# Nanobody mutations against the HTH-type transcriptional regulator BetI

The target, BetI from Paraburkholderia xenovorans: MPKLGMREIRRAQLIDATLLTIDQTGLAGTTLASVAQRASISTGIVSHYFGDKDGLLEATMRHVLRDLWQATSRRRRAARADPRSKLRAVVAANFDAEQTSGPVMKTWLAFWSESMHKPQLRRLQHVNTRRLYSNLCADFSKALPRAAARRAASGLAALIDGLWLRGALSGEPFDTKAALRTANDYIDLVLASRE

The starting nanobody, numbered sequentially along its chain: QLQLVESGGGLVQAGGSMRLSCAASRNILGYITGWHRQAPGKQRELVAKIEYDKINYADSVKGRFTISRDNTKNTVYLQMNSLKVEDTAVYYCAAWKSYPKIRYWGQGTQVTVSS

Folding the sequences together gives this model.
């Protein structure tokens, strides 16, 4: 019987190899050949699945974003129904271990830099930014007037990105507890202003 | 967070068979997945693992145990045949990556092989 899911297995293997290669050598040092070598897969197979280095980076970022969006959805569904609990779930997903690992953080930084110059990556970043904002705004709108909810959502989105970026650039292991405390304190302050 | 839930453990007679299942809360394809066991008074040991399309077994279970994965159900199985009293242990499902170091465990399921 033919093996079902072999294409999916190879794709996952190559994405993981790409994350580790970027972690080791940066994006500039990453080639289809170096990824192929790490995965023990021919360069021709890598080219077949992804085309070129830009396609490989795009596929890798789509995987990272899918994990983030799925984790966000799961955490929000599992949280209590009140806005504070839903907002805290979104924050927690953005600081999951998978999102704050060295390979993923370096890949995010490479992606952000490339997205400034490459339309397909720019579109993907815009989708990511809109999805974060929409989730936060939906939850803030349950407790705040529309204009205040929009400002709060924009503020929290910026705070999440800033905490993540500063942690990623610190040269130290990411301090998830401190990041969660800071973002959750912001949520508490904003929601309390409605009393 | 990845949640793992084992099922299928229990009491079985020596020479018998048993199948363990481990359901994951989401896609596990990018993780090394498998089974560990811990007998009373012993260290937890790897029994079988799947890394992409590569499968490995502990020497003590080769030829008797078979690990498999259904990617559409996010489920990992351990078929245990020709069971021995020495196979008595708590069996844990695990999913992990070597880098970054990420590891998730199930709660474990007791397998007891009686003579």
């Amino acid at each position: 019987m033919p093996k079902l899911g072999m294409r999916e297995i190879r794709r996952a293997q190559l994405i993981d190899a790409t994350l580790l290669t970027i972690d080791q050598t940066g994006l500039a040092g990453t080639t289809l050949a170096s990824v192929a070598q790490r995965a023990s897969i021919s360069t021709g197979i890598v080219s077949h699945y992804f085309g070129d280095k830009d396609g490989l980076l795009e596929a890798t970022m789509r995987h990272v974003l899918r994990d983030l969006w799925q984790a966000t959805s799961r955490r929000r569904r599992a949280a209590r129904a009140d806005p504070r609990s839903k907002l805290r779930a979104v924050v927690a997903a953005n600081f999951d271990a998978e999102q704050t690992s060295g390979p993923v953080m370096k890949t995010w930084l490479a992606f952000w830099s490339e997205s400034m110059h490459k339309p397909q990556l720019r579109r993907l970043q815009h989708v990511n930014t809109r999805r974060l904002y929409s989730n936060l705004c939906a939850d803030f709108s349950k407790a705040l007037p529309r204009a205040a909810a929009r400002r709060a959502a924009s503020g929290l989105a910026a705070l999440i990105d800033g905490l993540w970026l500063r942690g990623a650039l610190s040269g130290e292991p990411f301090d998830t507890k401190a990041a969660l405390r800071t973002a959750n304190d912001y949520i508490d302050l904003v929601l309390a202003s409605r009393e | 967070q990845l949640q793992l839930v084992e099922s299928g453990g229990g009491l079985v007679q020596a020479g018998g068979s048993m199948r363990l299942s481990c359901a994951a809360s989401r896609n596990i394809l990018g993780y090394i997945t498998g089974w560990h066991r811990q007998a009373p008074g012993k260290q937890r040991e790897l029994v079988a693992k799947i890394e992409y399309d590569k499968i490995n077994y502990a020497d003590s279970v080769k030829g008797r145990f078979t690990i498999s994965r259904d990617n559409t159900k996010n489920t990992v199985y351990l078929q245990m045949n020709s069971l021995k009293v020495e196979d008595t242990a708590v069996y844990y499902c695990a999913a992990w990556k070597s880098y970054p170091k990420i590891r998730y465990w199930g709660q474990g399921t007791q397998v007891t092989v009686s003579s």

All structures and binding changes described here are computational predictions, not experimental observations.

## I102→N

The starting nanobody is the first template. Its I102, in CDR3, rests against target E98. What happens when polar asparagine takes this place?

The predicted stability of the complex is about the same, and the template is kept. The mutant has no reliable modelled pose, so its contacts are unknown, but the result suggests that the isoleucine contributes little.

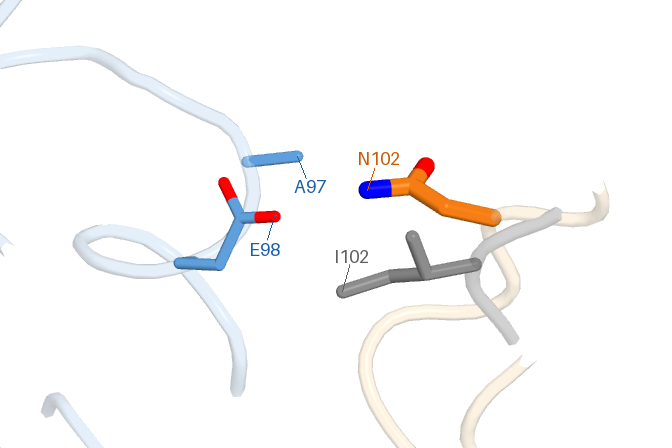
I102→N near target A97 and E98, with the old side chain in gray, the new one in orange and target residues in blue. Only one of the repeated predictions is pictured each time, with dashes for its possible hydrogen bonds; the description keeps to bonds found in a majority of the models.

## K97→R

K97, also in CDR3, has no consistent contact with the target. Does it matter which positive side chain sits here?

Arginine is predicted to stabilize the complex slightly, and it joins the template. It grazes target H63, D67 and E98, perhaps because its longer side chain better reaches these acidic surroundings. Meanwhile, binder Y99 gives up its packing and hydrogen bond with target D23, settling against D16 and L19 and hydrogen-bonding to D16.

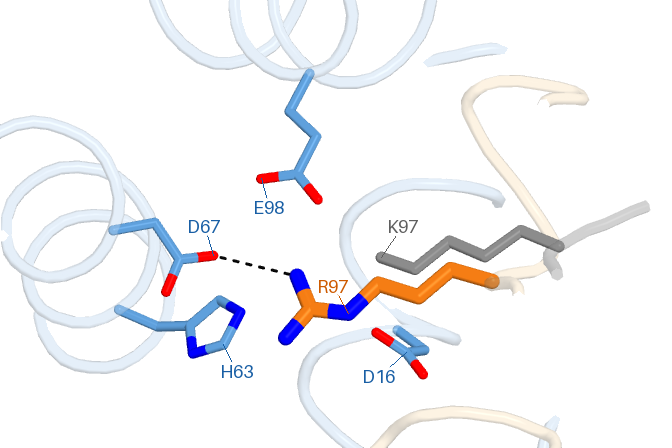
K97→R with target D16, H63, D67 and E98.

## Y99→N

Y99 in CDR3 now hydrogen-bonds to target D16 and lies against D16, L19, L20, P103 and V104. Can asparagine, another hydrogen-bonding residue, do this job?

The mutation is predicted to destabilize the complex greatly, so Y99 stays. No dependable binding geometry emerges. A short amide probably cannot cover the largely hydrophobic patch that the tyrosine ring spans.

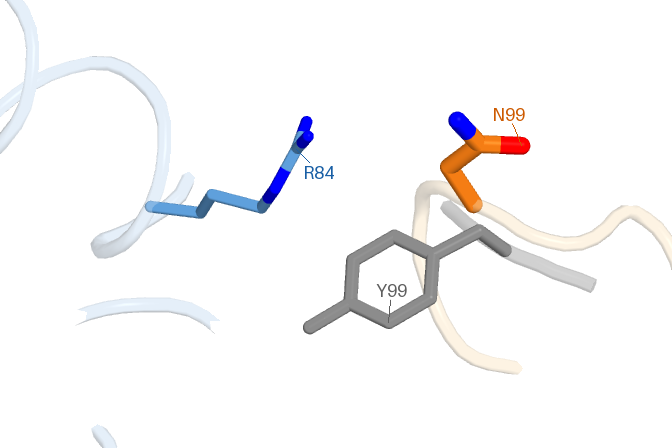
Y99→N with target R84, the old binder overlaid on the new pose.

## L29→R

L29 in CDR1 sits against target E8 and I9. How does arginine fare beside this glutamate and isoleucine?

A large destabilization is predicted, and the template keeps leucine. The model cannot place the mutant with confidence, so there is no evidence of a salt bridge to E8. The site may prefer compact nonpolar packing to a long, charged side chain.

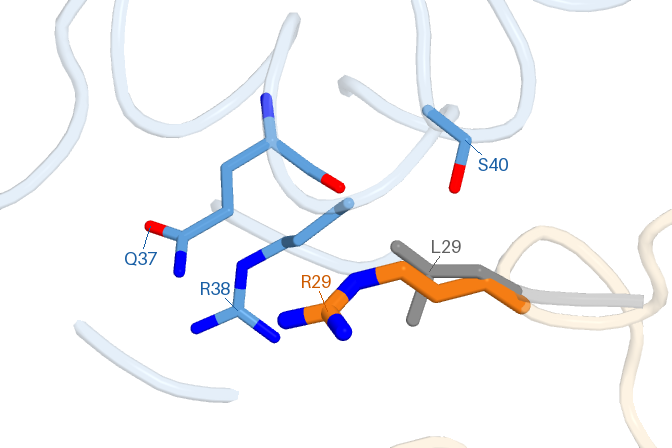
L29→R with target Q37, R38 and S40, the old binder overlaid on the new pose.

## G30→S

G30 in CDR1 makes only glancing contact with target A12 and D16. What does adding a small polar side chain do?

It is predicted to stabilize the complex, and this mutant becomes the template. S30 brushes target D16 and H63, while target E98 gains packing from binder R26 and a salt bridge from binder R97. The serine's own contacts explain little, so any benefit may come indirectly from how the loops sit.

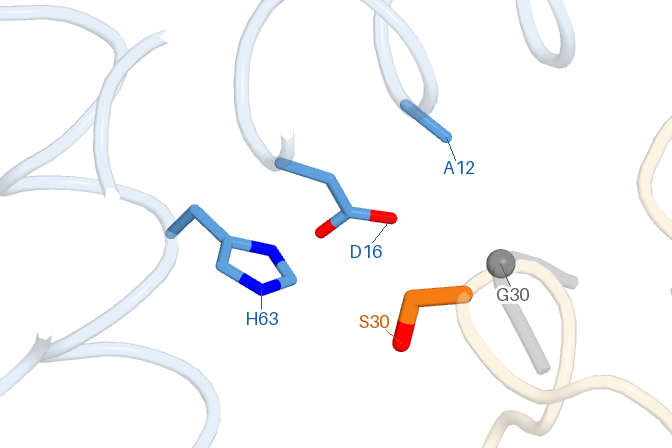
G30→S with target A12, D16 and H63.

## I102→F

In this template, binder I102 only just reaches target A97. What follows from a larger, aromatic side chain?

Phenylalanine is predicted to destabilize the complex and is not adopted. The mutant's pose is uncertain. Since asparagine made little difference in an earlier template, the trouble may be the bulk of the ring at a position with little need for hydrophobic contact.

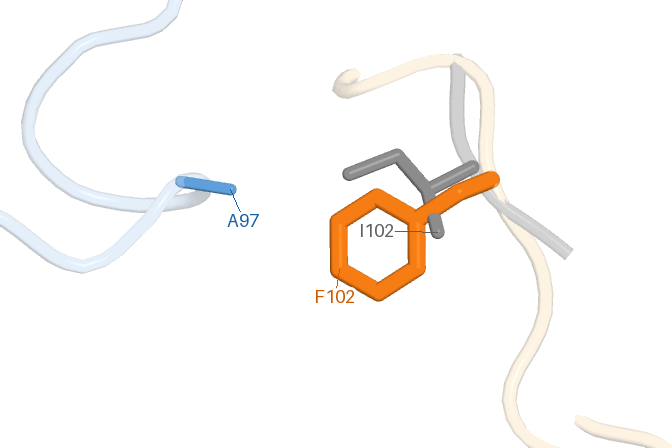
I102→F with target A97.

## Y52→F

Y52 in CDR2 leans on target Q13 and D16 and hydrogen-bonds to D16. Phenylalanine keeps the ring and removes the hydroxyl. How much does that matter?

This small change is predicted to destabilize the complex severely, and Y52 remains. No trustworthy pose is found. Because the residues differ only by the hydroxyl, its bond to the D16 carboxylate is probably an important anchor.

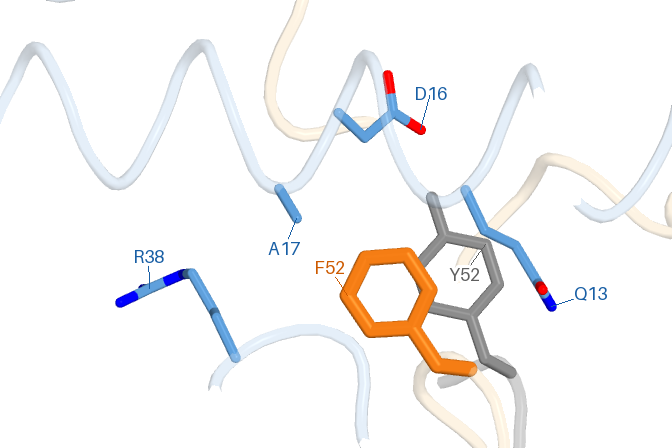
Y52→F with target Q13, D16, A17 and R38, the old binder overlaid on the new pose.

## Y99→V

Binder Y99 contacts target D16, L19, P103 and V104, with a hydrogen bond to D16. Is hydrophobic valine a match for these mostly nonpolar partners?

The prediction is a much less stable complex, so the template is unchanged. The mutant cannot be positioned reliably. Hydrophobicity alone seems insufficient, as valine lacks tyrosine's reach, flat face and polar tip.

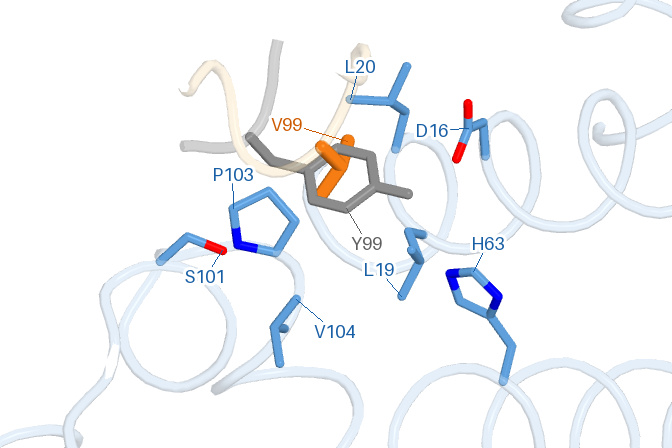
Y99→V with target D16, L19, L20, H63, S101, P103 and V104.

## Y52→G + P100→I

Binder Y52 lies against target Q13 and D16, hydrogen-bonding to the latter, and P100 in CDR3 rests on target A97 and E98. What results from removing the first side chain and enlarging the second?

Together the mutations are predicted to destabilize the complex, and neither is kept. The binding geometry is unresolved. Losing the tyrosine's bond to D16 is a plausible cause, though the effect of I100 cannot be separated from it.

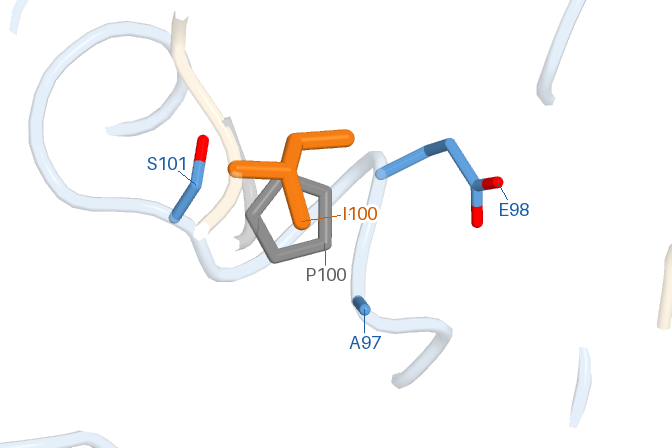
P100→I with target A97, E98 and S101.

## N56→T + P100→F

N56 in CDR2 has no lasting contact with the target, while binder P100 meets target A97 and E98. How does the complex respond to threonine and phenylalanine here?

The pair is predicted to stabilize it, and both enter the template. T56 still has no steady partner, whereas F100 covers target A97 and E98 and extends to S101. Binder Y99 regains target L20 and switches its hydrogen bond from D16 to H63, and binder R26 loses its packing and salt bridge with E98. Broader packing by the new ring is a reasonable explanation, but neither mutation is tested alone.

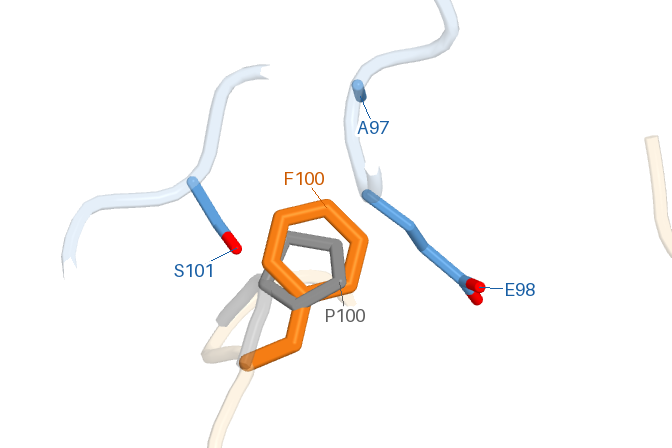
P100→F with target A97, E98 and S101.

## Y99→H

Binder Y99 now nestles among target D16, L19, L20, P103 and V104 and hydrogen-bonds to H63. Can histidine, both aromatic and polar, substitute?

Histidine is predicted to destabilize the complex sharply and is discarded. The model settles on no convincing pose. As with asparagine and valine, the side chain is probably too small to cover the patch while reaching a hydrogen-bond partner.

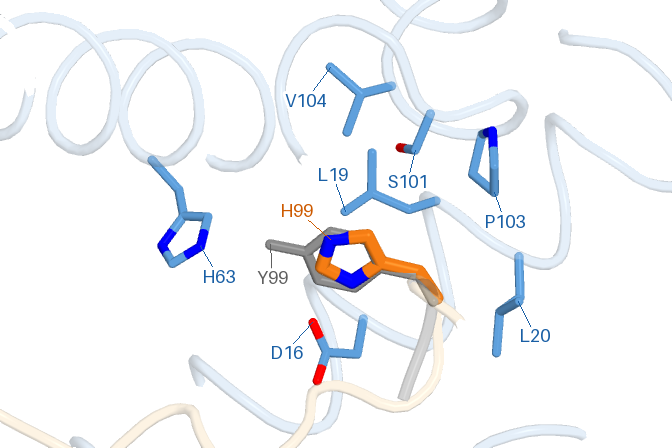
Y99→H with target D16, L19, L20, H63, S101, P103 and V104.

## R26→N + R97→H

R26 in CDR1 lies against target R74, close to a like charge. Binder R97 forms salt bridges with target D67 and E98 and also packs against E98. What is the net effect of replacing both arginines?

The complex is predicted to be strongly destabilized, so both arginines stay. The new contacts cannot be assigned with confidence. Histidine is mostly uncharged at neutral pH, and lost salt bridges may outweigh any relief of repulsion at R74, although either mutation could contribute.

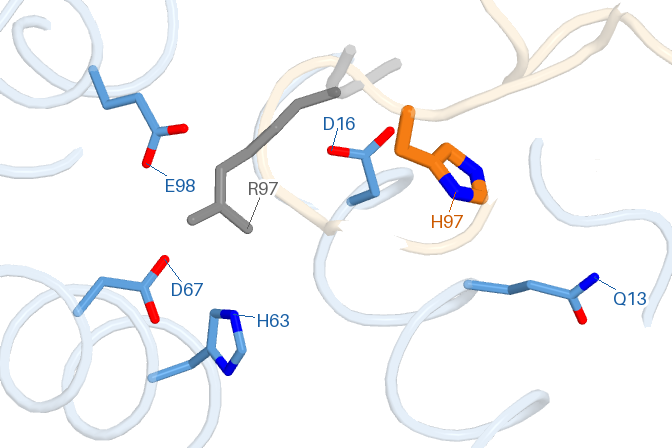
R97→H with target Q13, D16, H63, D67 and E98.

## R97→D + S98→V

Binder R97 pairs with target D67 and E98, and its CDR3 neighbor S98 lightly touches target D16 and L20. What happens with an acid at 97 and a nonpolar residue at 98?

This combination is predicted to destabilize the complex greatly and is dropped. It yields no credible pose. Aspartate would probably be repelled by the nearby target carboxylates, but a cost from valine cannot be excluded.

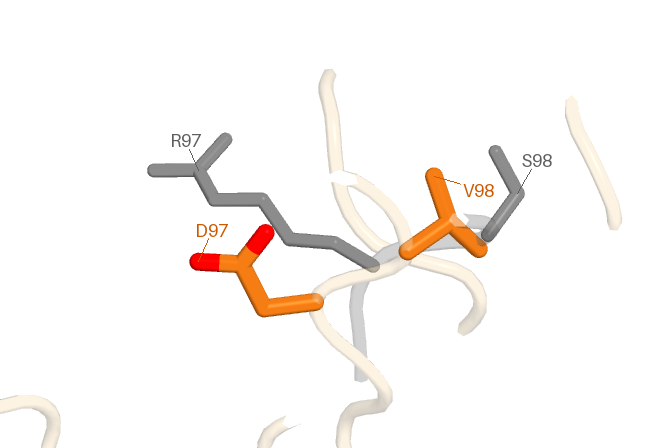
R97→D + S98→V, the old binder overlaid on the new pose.

## L29→Y

Binder L29 now packs against target E8. How does a larger but uncharged residue fare?

Tyrosine is predicted to destabilize the complex, and leucine is retained. Y29 meets target L4 and A12 instead of E8. Binder Q1, N71 and T72 pick up contacts with target D96, L4 and M1, respectively, but binder Y99 loses its hydrogen bond to H63. The ring may shift the nanobody, gaining peripheral contacts at the expense of a central one.

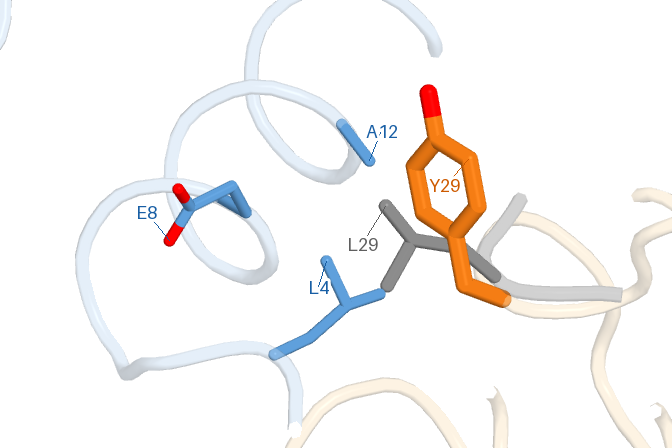
L29→Y with target L4, E8 and A12.

## R26→W

Binder R26 still presses against the similarly charged target R74. What does a neutral aromatic side chain change?

Predicted stability is essentially unaltered, so the template stands. W26 only skims R74. Binder L2 and N71 gain contacts with target R74 and L4, respectively, and binder R97 gains a salt bridge to D16, while Y99 loses its bond to target H63. These gains and losses may roughly cancel.

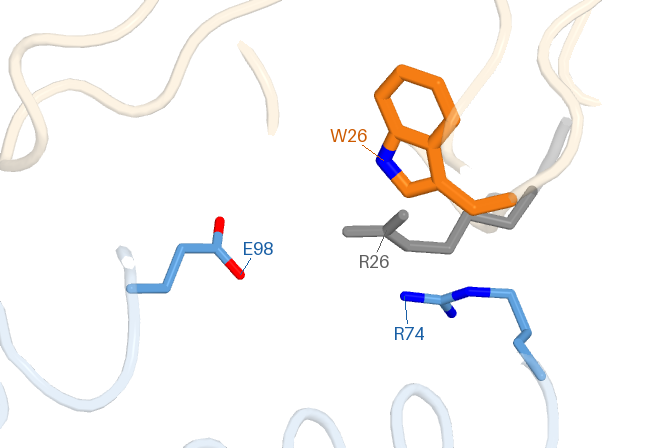
R26→W with target R74 and E98.

## S30→G

Binder S30 makes faint contact with target D16 and H63. What does restoring glycine do in a template that now carries T56 and F100?

The reversal is predicted to stabilize the complex and is carried forward. G30 grazes target A12 and D16, and binder R97 trades its salt bridges with D67 and E98 for one with D16. The opposite mutation was favored earlier, so the preference may depend on the surrounding loops. The light contacts at position 30 do not explain it.

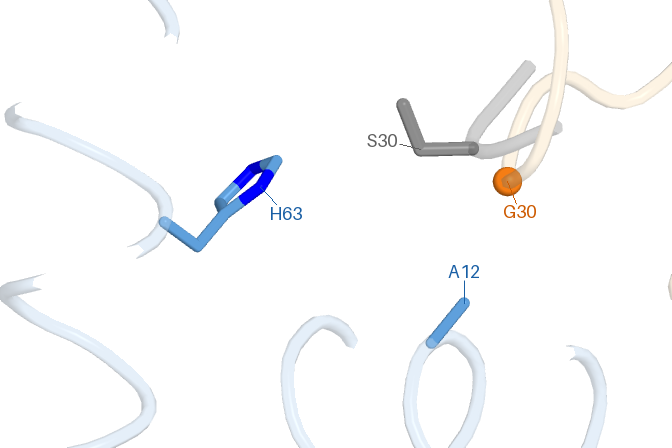
S30→G with target A12 and H63.

## Y52→I

Binder Y52 continues to pack against target Q13 and D16 and to hydrogen-bond to D16. Can a branched aliphatic residue serve here?

Isoleucine is predicted to destabilize the complex heavily, and the template keeps tyrosine. The mutant's placement is uncertain. Like phenylalanine, isoleucine offers nonpolar surface but no side-chain donor for D16, which again points to the hydroxyl.

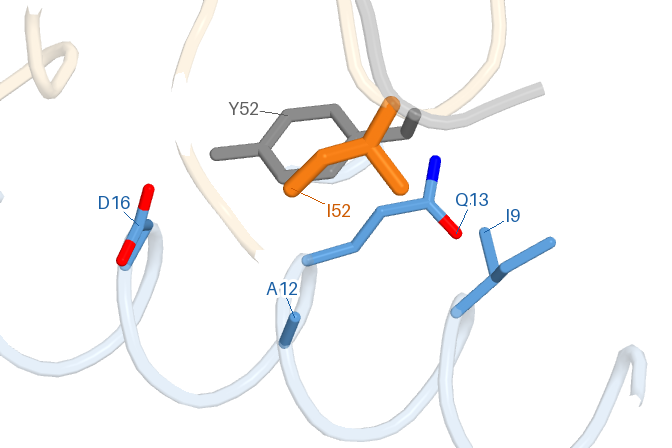
Y52→I with target I9, A12, Q13 and D16.

## N56→T + K97→R + P100→F

The best design overall carries these three mutations, with position 30 back at glycine. Its complex is predicted to be far more stable than the starting one, and its interface is modelled with moderate confidence.

The final nanobody: QLQLVESGGGLVQAGGSMRLSCAASRNILGYITGWHRQAPGKQRELVAKIEYDKITYADSVKGRFTISRDNTKNTVYLQMNSLKVEDTAVYYCAAWRSYFKIRYWGQGTQVTVSS

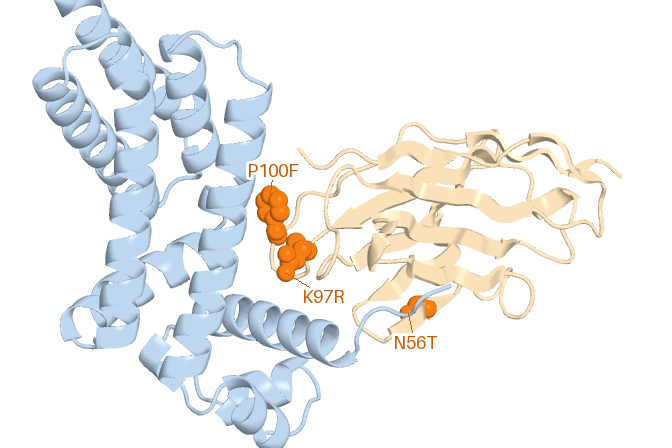
The whole final complex, with the target in pale blue, the binder in pale orange and side chains that differ from the start as orange spheres.

Against BetI, the predictions favor tyrosines at binder positions 52 and 99 above all. Y52 packs against target Q13 and D16 and hydrogen-bonds to D16. Y99 covers target D16, L19, L20, P103 and V104 and bonds to H63. Beside it, they favor arginine at 97, among the target's acidic residues and finally paired with D16, and phenylalanine at 100, over target A97, E98 and S101, though F100 is tested only together with T56.

In CDR1, the predictions favor leucine at 29, against target L4 and E8, and accept either arginine or tryptophan at 26. The choice between glycine and serine at 30 appears to depend on context. The final model also has binder Y31 hydrogen-bonding to target E98, and binder D53 touching target M6 and forming a salt bridge with R10, but neither position is mutated.

The predictions argue against removing the hydroxyl at 52, shrinking the side chain at 99, placing arginine or tyrosine at 29, or putting phenylalanine at 102. They also disfavor losing the positive charge at 97, although that evidence comes only from double mutants.